# Nanobody mutations at the surface of a putative albicidin resistance protein

A threonine in a loop of the target stands out at this site, because the starting nanobody hydrogen-bonds to both its side chain and its backbone. The target is a putative albicidin resistance protein from Gammaproteobacteria, possibly a single domain of it. Every structure here is predicted, and every binding outcome is computed from those structures rather than measured.

Target sequence: MPPSRRWLNRPASRPAIIAYITEAFAESKLAIWARYLDEEEMAFTRQHYFDRLQEWPALVAKLHQACREGVAPDSASGQALARAWLELFQSYAGTRPQTLQKFRRAMEQEPHLMKGTWMTPAVLSWLQQATGSLMRQAQGPAAG

Starting nanobody: EVQLVESGGGLVQAGGSLRLSCVASGITLSNSVTAWYRQPPGNERDWVATIYRGSTQYADSVKGRFTVSRDNAKNTLYLQMNSLEPEDTATYYCWDSRAFIWGQGTLVTVSS

Structure prediction before any mutation:
């Protein structure tokens, strides 16, 4: 059987508490996304949003560290972080460019989507530069 | 070294069928978001289909005609294309989110 949300019932620990808080905001995020996504897009996101949710705190911590240490967004390590971020994002957003654009628009219009993420404006700006550089170099699908 | 190699393209008359394959080496596709894209001659690359953990999504222009699938034992992504139309003429590429690379592409030409 695939893993379930039973880990939400484990005794409190710092990683489990962080994951629980992130999931506690999940329904409000899904409600916001429903105003931007069509029915098929929303079904994909709702089905997969929780699959890798517990991986986000570690990735966000690495993004903060890279930003604090002045890692260049276009460096090898910066690009590796950008790829990791895109991989997690696409696991619930898919790869359709128009869908990715809807997610980007929602993030710009809906400040409540940032609740529980621990992202700062500095980290977001760094990430935008890193993902932009990645897309220019690889001719990959639009990440939105 | 990670590679994606597409194959199965060719010339086909409208209404015909083709099956494209994308064989991965150096990486395992089984838990990646993988996708097919196509680039019509002189145009930008367009998204065609995505597969992730048994969920699939399709561009409106191919729904009902194309089916994406993956054979994890063969580390291969497939695109079954039925009821082909001249507008499906393009170079088809596979893409993998973890590897973040494209294959060389395989040309599909649909004649009327």
């Amino acid at each position: 059987m695939p893993p379930s949300r039973r880990w939400l019932n484990r005794p409190a620990s710092r990683p489990a508490i962080i994951a629980y808080i992130t999931e506690a905001f999940a329904e409000s995020k899904l409600a916001i996304w429903a105003r931007y996504l069509d029915e098929e897009e929303m079904a994909f996101t709702r089905q997969h949003y929780f699959d890798r949710l517990q991986e986000w705190p570690a990735l966000v911590a690495k993004l903060h560290q890279a930003c604090r240490e002045g890692v260049a967004p276009d460096s090898a390590s910066g690009q590796a972080l950008a790829r990791a971020w895109l991989e997690l994002f696409q696991s619930y957003a898919g790869t359709r460019p128009q869908t990715l654009q809807k997610f980007r628009r929602a993030m710009e219009q809906e400040p409540h989507l940032m609740k529980g993420t621990w992202m700062t404006p500095a980290v977001l700006s760094w990430l935008q530069q890193a993902t932009g550089s990645l897309m220019r170099q690889a001719q990959g699908p639009a990440a939105g | 070294e990670v590679q994606l190699v597409e194959s199965g393209g060719g010339l086909v008359q409208a209404g015909g069928s083709l099956r494209l394959s994308c064989v991965a080496s150096g990486i395992t596709l089984s838990n990646s978001v993988t996708a097919w894209y196509r680039q019509p001659p002189g145009n930008e690359r367009d998204w065609v289909a995505t597969i992730y953990r048994g969920s699939t999504q399709y561009a409106d222009s191919v729904k009902g005609r194309f089916t994406v699938s993956r054979d994890n034992a063969k580390n291969t992504l497939y695109l079954q294309m039925n009821s082909l139309e001249p507008e499906d003429t393009a170079t088809y590429y596979c893409w993998d989110s973890r590897a973040f690379i494209w294959g060389q592409g395989t040309l599909v030409t649909v004649s009327s």

Residues are numbered sequentially along each chain, not by an antibody scheme. The threonine is target T95, and its partners are nanobody Y37, W47 and T50. CDR2 meets the target helix bearing F44, H48 and D51, while CDR3 reaches the helices around E87 and L134. All mutations are in the nanobody, and each step is compared with the baseline, the best design up to that point.

## 1. F100→Y

F100 in CDR3 packs against target R83, L86, L134, M135 and A138. F100→Y is predicted to be favorable for binding and enters the baseline. Tyrosine keeps these contacts except M135. Its hydroxyl may suit the polar edge of this mostly hydrophobic patch, but no new hydrogen bond appears to explain the gain.

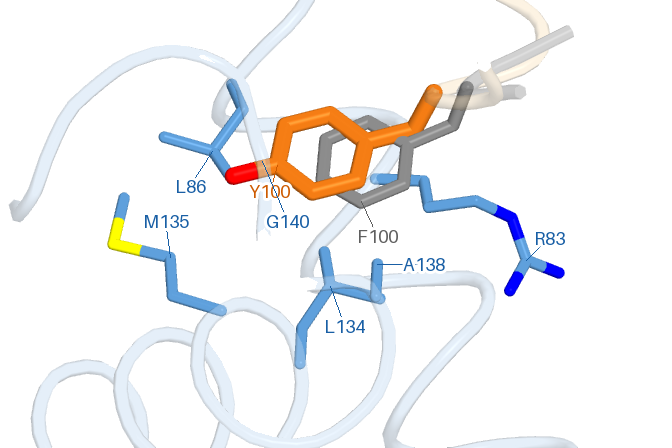
F100→Y (old side chain gray, new orange) among target R83, L86, L134, M135 and A138 (blue). Throughout, dashed lines are the polar contacts of just the one model drawn; a bond that most other predictions lack is treated as absent in the text.

## 2. V33→I and R98→K

V33 in CDR1 touches target S91, and R98 in CDR3 forms a salt bridge with target E87. For this pair, the predicted binding verdict is neutral, so the baseline stays. I33 additionally reaches target Q90 and K98 keeps the salt bridge, but nanobody Y37 loses its hydrogen bond to the target T95 backbone. Gain and loss may cancel.

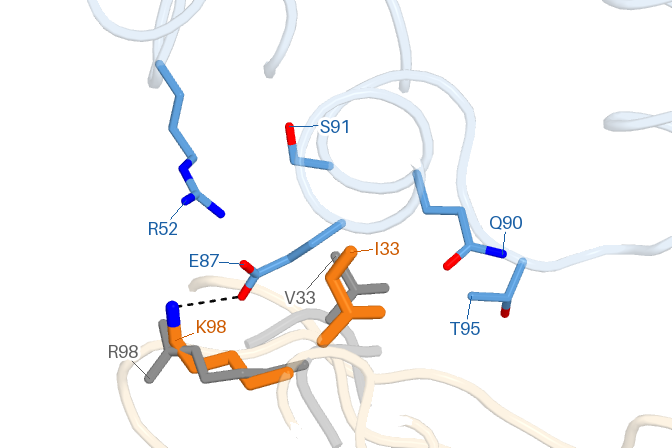
V33→I and R98→K with target R52, E87, Q90, S91 and T95.

## 3. W95→I and Y100→W

In CDR3, W95 only grazes target Q90 and T95, while Y100 covers the patch around target L86 and L134. W95→I with Y100→W is expected to weaken binding greatly and is dropped. No reliable complex emerges. Isoleucine may leave a gap, or tryptophan may crowd the patch.

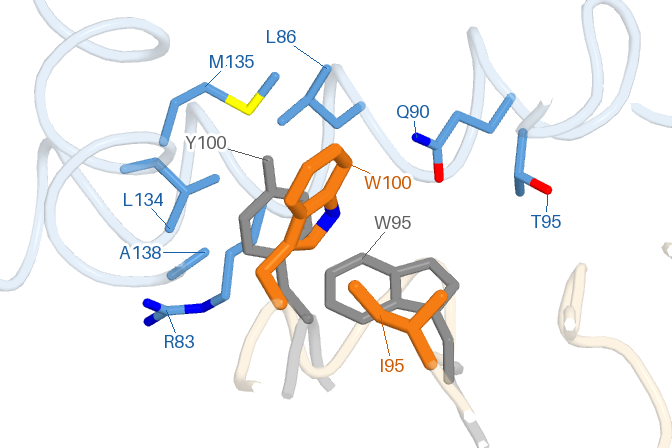
W95→I and Y100→W with target L86, Q90, T95 and L134.

## 4. T50→I and Y52→F

In CDR2, T50 hydrogen-bonds to target T95, and Y52 lies against target F44, H48 and S91. With T50→I and Y52→F, predicted affinity falls steeply, and the pair is discarded. The nanobody cannot be placed with confidence. Both mutations remove a hydroxyl; that of T50 has an identified partner, which makes it the more obvious suspect, though neither is tested alone.

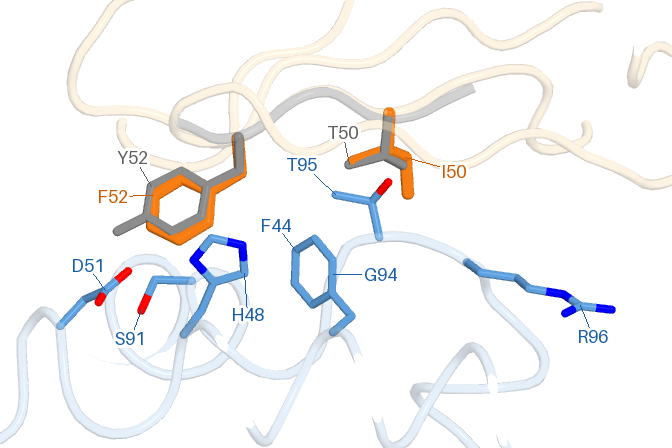
T50→I and Y52→F laid onto the earlier pose, with target F44, H48, S91 and T95.

## 5. Y52→P and S97→G

Y52 rests on target F44, H48 and S91, whereas S97 in CDR3 only brushes target E87 and Q90. Y52→P with S97→G is predicted to be highly unfavorable for binding and is not kept. The binding mode becomes uncertain. Proline removes the aromatic face and restricts the backbone, probably a greater disruption than trimming a peripheral serine.

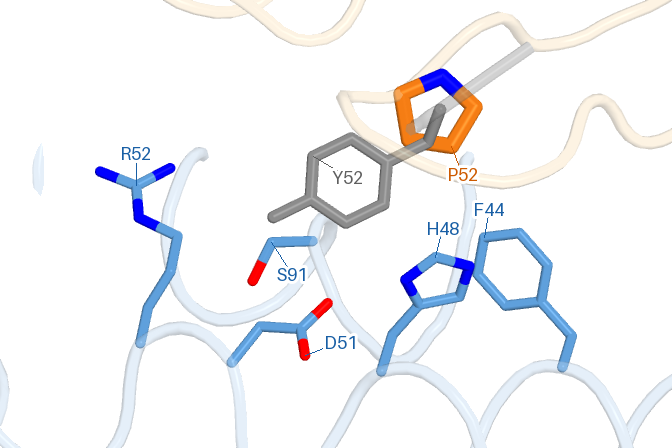
Y52→P with target F44, H48, D51, R52 and S91.

## 6. V33→I and S97→G

V33 touches target S91, and S97 lies at the margin of target E87 and Q90. Looking at these mutations together, the predicted verdict is favorable, and both join the baseline. I33 now packs against target Q90, G94 and T95, while G97 makes little contact. Nanobody Q57 gains a hydrogen bond to the target T95 backbone as Y37 loses its own, and nanobody Y93 meets target P141.

Because I33 brought no net gain in step 2, glycine may help the larger side chain settle, although neither mutation is isolated. This tolerance of glycine also points to proline as the problem in step 5.

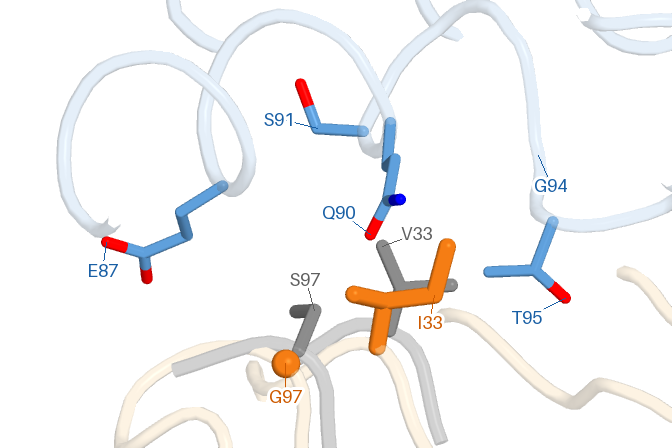
V33→I and S97→G with target E87, Q90, S91, G94 and T95.

## 7. S55→G and Q57→H

Both CDR2 residues touch target F44; S55 also hydrogen-bonds to target H48, and Q57 to the target T95 backbone. S55→G with Q57→H is expected to weaken binding sharply, and the baseline stands. No dependable pose is found. Glycine cannot make the serine's side-chain bond, and a rigid histidine may fit poorly where glutamine could bend.

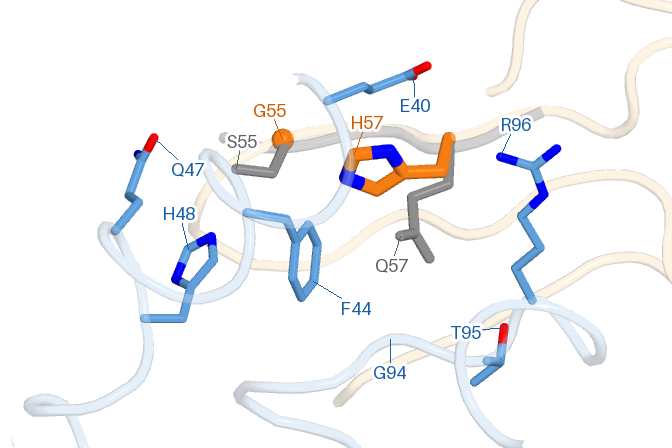
S55→G and Q57→H laid onto the earlier pose, with target F44, Q47, H48 and T95.

## 8. R53→S and Y100→F

R53 in CDR2 forms a salt bridge with target D51, and Y100 sits on the target's L86 and L134 patch. Predicted affinity goes down with R53→S and Y100→F, so neither is retained. S53 scarcely reaches D51. F100 regains target M135, but nanobody Q57 and W102 lose their hydrogen bonds to the backbones of target T95 and A138. Losing the charge pair and reversing step 1 could both contribute.

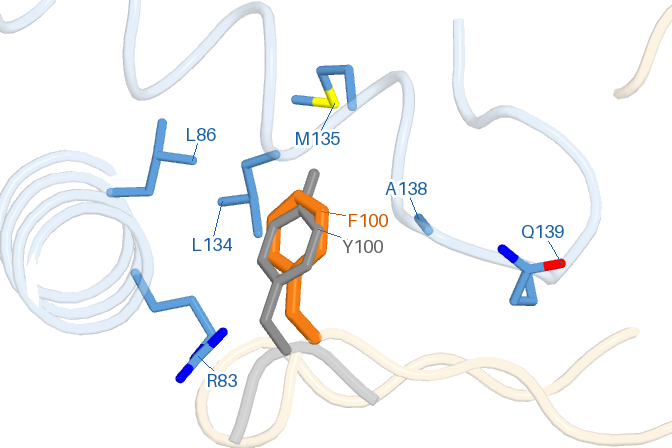
Y100→F with target R83, L86, L134, M135 and A138.

## 9. I33→P and R98→K

I33 packs against target Q90, G94 and T95, and R98 pairs with target E87. The combination is predicted to be strongly unfavorable for binding and is set aside. It yields no credible complex. Since lysine was tolerated in step 2, proline is the likelier cause, perhaps by distorting the backbone that presents this side chain.

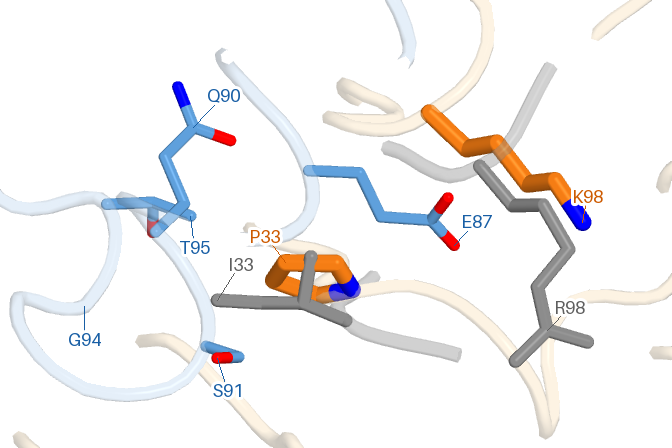
I33→P and R98→K with target E87, Q90, S91, G94 and T95.

## 10. R98→K

R98 bridges to target E87 but also lies near the like-charged target R52. For R98→K alone, the computed verdict is neutral, and arginine stays. K98 still touches E87, with neither the salt bridge nor the close approach to R52. Lost attraction may offset relieved repulsion. The result further implicates proline in step 9.

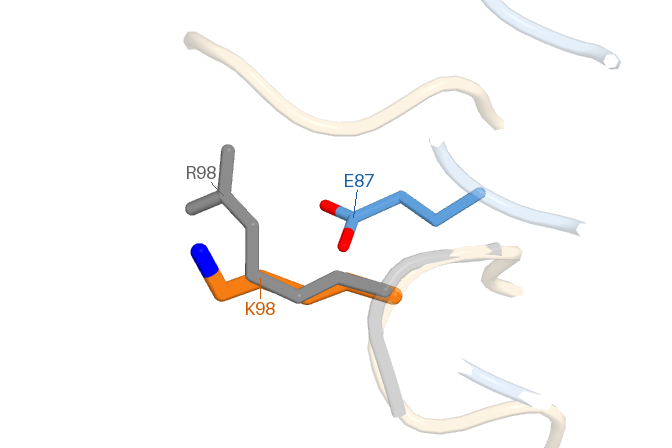
R98→K with target E87.

## 11. R53→Y and S55→F

R53 pairs with target D51, while S55 lies against target F44 and hydrogen-bonds to target H48. R53→Y with S55→F is expected to weaken binding severely and is rejected. The model finds no convincing placement. The mutations remove a charge and a hydrogen-bonding group, and two new rings may crowd the helix.

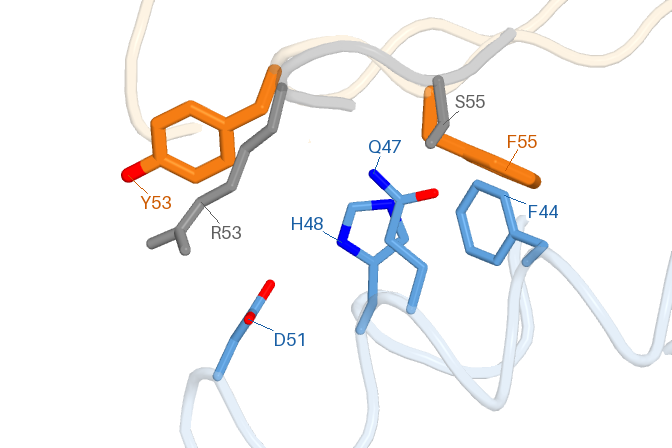
R53→Y and S55→F laid onto the earlier pose, with target F44, Q47, H48 and D51.

## 12. R53→Y and G97→F

R53 supplies the salt bridge to target D51, and G97 barely reaches target R83 and E87. Predicted affinity drops far with R53→Y and G97→F, leaving the baseline in place. The pose is again unresolved. Tyrosine cannot replace the charge pair, and phenylalanine may not fit where glycine did; their effects cannot be separated.

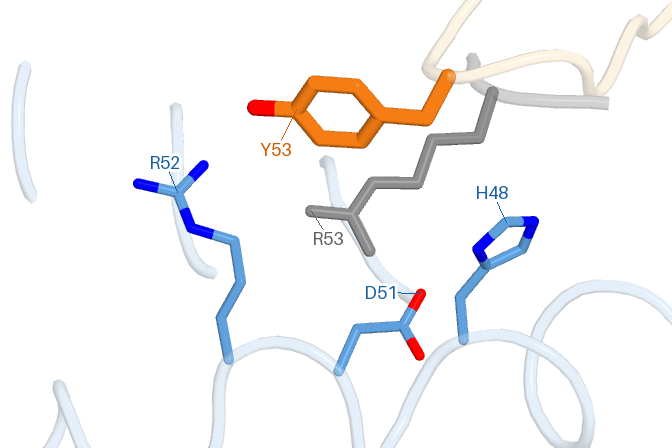
R53→Y with target H48, D51 and R52.

## 13. T28→H

T28 in CDR1 has no persistent contact with the target. T28→H is predicted to be neutral for binding and is not carried forward. Histidine makes no lasting contact either, as expected for a position outside the interface.

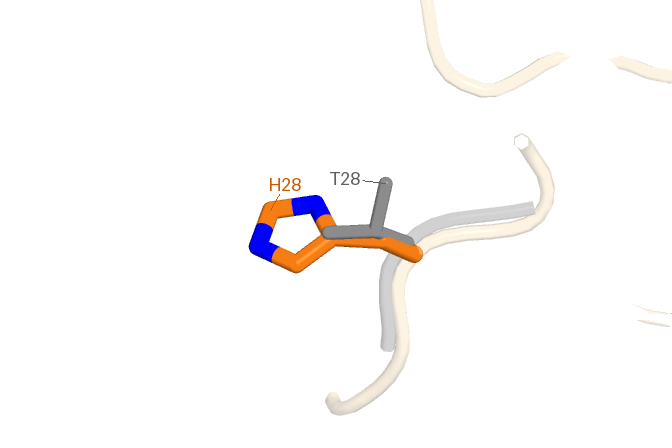
T28→H, with no target residue near enough to draw.

## 14. Q57→M and A99→W

Q57 touches target F44 and hydrogen-bonds to the target T95 backbone, while A99 in CDR3 skims target R83. Here the predicted binding verdict is favorable, and both mutations enter the baseline. M57 packs against target E40, E41 and F44, whereas W99 still only skims R83. Nanobody Y37 recovers its bond to the T95 backbone, and Y100 reaches target M135.

Flexible, nonpolar methionine plausibly suits the F44 ring and the glutamates' carbon chains. An indirect contribution from W99 remains possible.

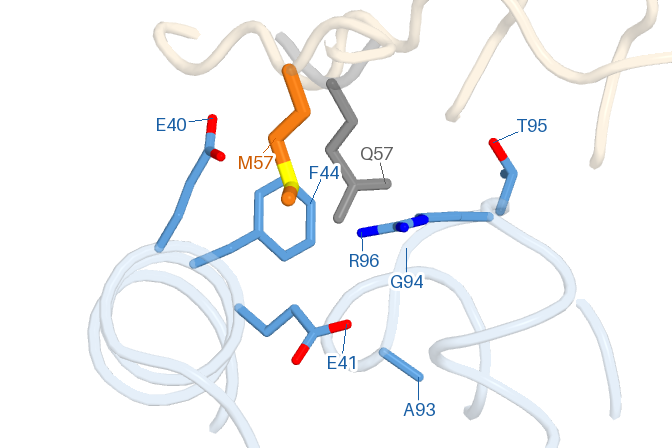
Q57→M with target E40, E41, F44 and T95.

## 15. Y52→N and R98→K

Y52 covers target F44, H48 and S91, and R98 pairs with target E87. Y52→N with R98→K is expected to weaken binding greatly and is not adopted. N52 keeps F44 and hydrogen-bonds to the S91 backbone but loses H48, while K98 touches E87 without a salt bridge. Because lysine alone was neutral in step 10, the loss of tyrosine's broad ring probably dominates.

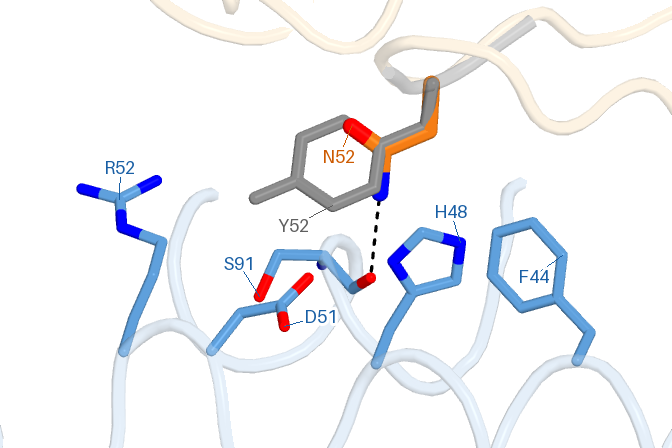
Y52→N with target F44, H48, D51, R52 and S91.

## 16. W95→T and R98→A

W95 now packs against target Q90 and T95, and R98 holds its salt bridge to target E87. With W95→T and R98→A, computed affinity declines, and the baseline is unchanged. The nanobody's new threonine makes no stable contact, and A98 touches target R83 and L86 instead of E87. Contacts shift elsewhere: nanobody A35 meets target T95 and S55 bonds to target Q47, but Y100 loses target M135. The gains apparently do not compensate for removing two large side chains.

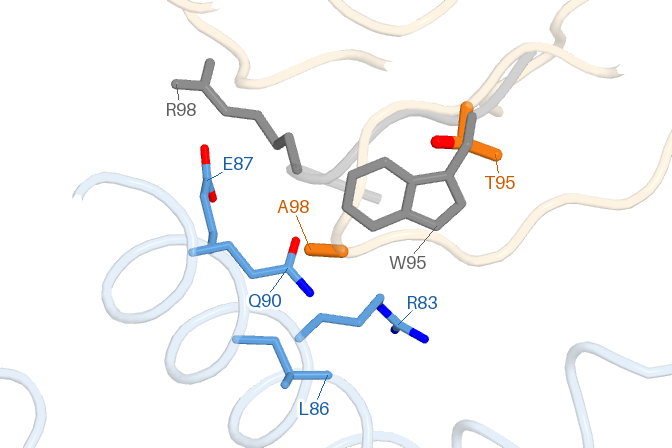
W95→T and R98→A with target R83, L86, E87 and Q90, the old nanobody laid onto the new pose.

## 17. S55→N and Y100→M

S55 hydrogen-bonds to target H48 beside F44, and Y100 spans target R83, L86, L134, M135 and A138. S55→N with Y100→M is predicted to be very unfavorable for binding and is dropped. No trustworthy complex results. Asparagine may be too large for the serine's position, and methionine lacks the flat ring that covers the patch.

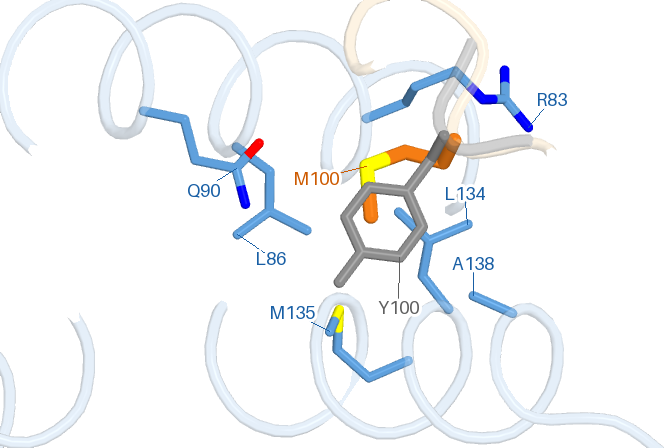
Y100→M with target R83, L86, L134, M135 and A138.

## What the predictions favor at this site

The best design is the baseline from step 14, carrying V33→I, Q57→M, S97→G, A99→W and F100→Y. It has a confidently modelled interface and is predicted to bind far better than the starting nanobody.

Final sequence: EVQLVESGGGLVQAGGSLRLSCVASGITLSNSITAWYRQPPGNERDWVATIYRGSTMYADSVKGRFTVSRDNAKNTLYLQMNSLEPEDTATYYCWDGRWYIWGQGTLVTVSS

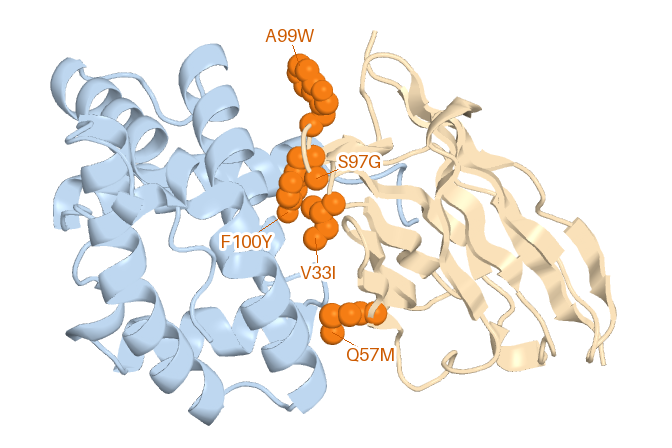
The final complex, with the target pale blue, the nanobody pale orange and the mutated side chains as orange spheres.

At the target's T95 loop, the predictions favor hydrogen-bonding partners, supplied by nanobody Y37, W47 and T50, with I33 and W95 packing alongside. On the helix bearing target F44, they favor nanobody tyrosine at 52, a small hydroxyl at 55 for target H48, and methionine at 57. Nanobody R53 and K63 supply positive charges for target D51 and E40.

On the target's L86 and L134 patch, tyrosine at nanobody position 100 is preferred over phenylalanine, the only gain traced to a single mutation. Nanobody W102 bonds to the neighboring target A138 backbone. Position 98 accepts arginine or lysine opposite target E87, while G97 and W99 contribute little direct contact.

The predictions argue against proline at nanobody positions 33 and 52, shrinking Y52 or W95, replacing T50, R53 or S55, and tryptophan or methionine at 100. These cautions all come from paired mutations, so they mark risks more than individually established effects.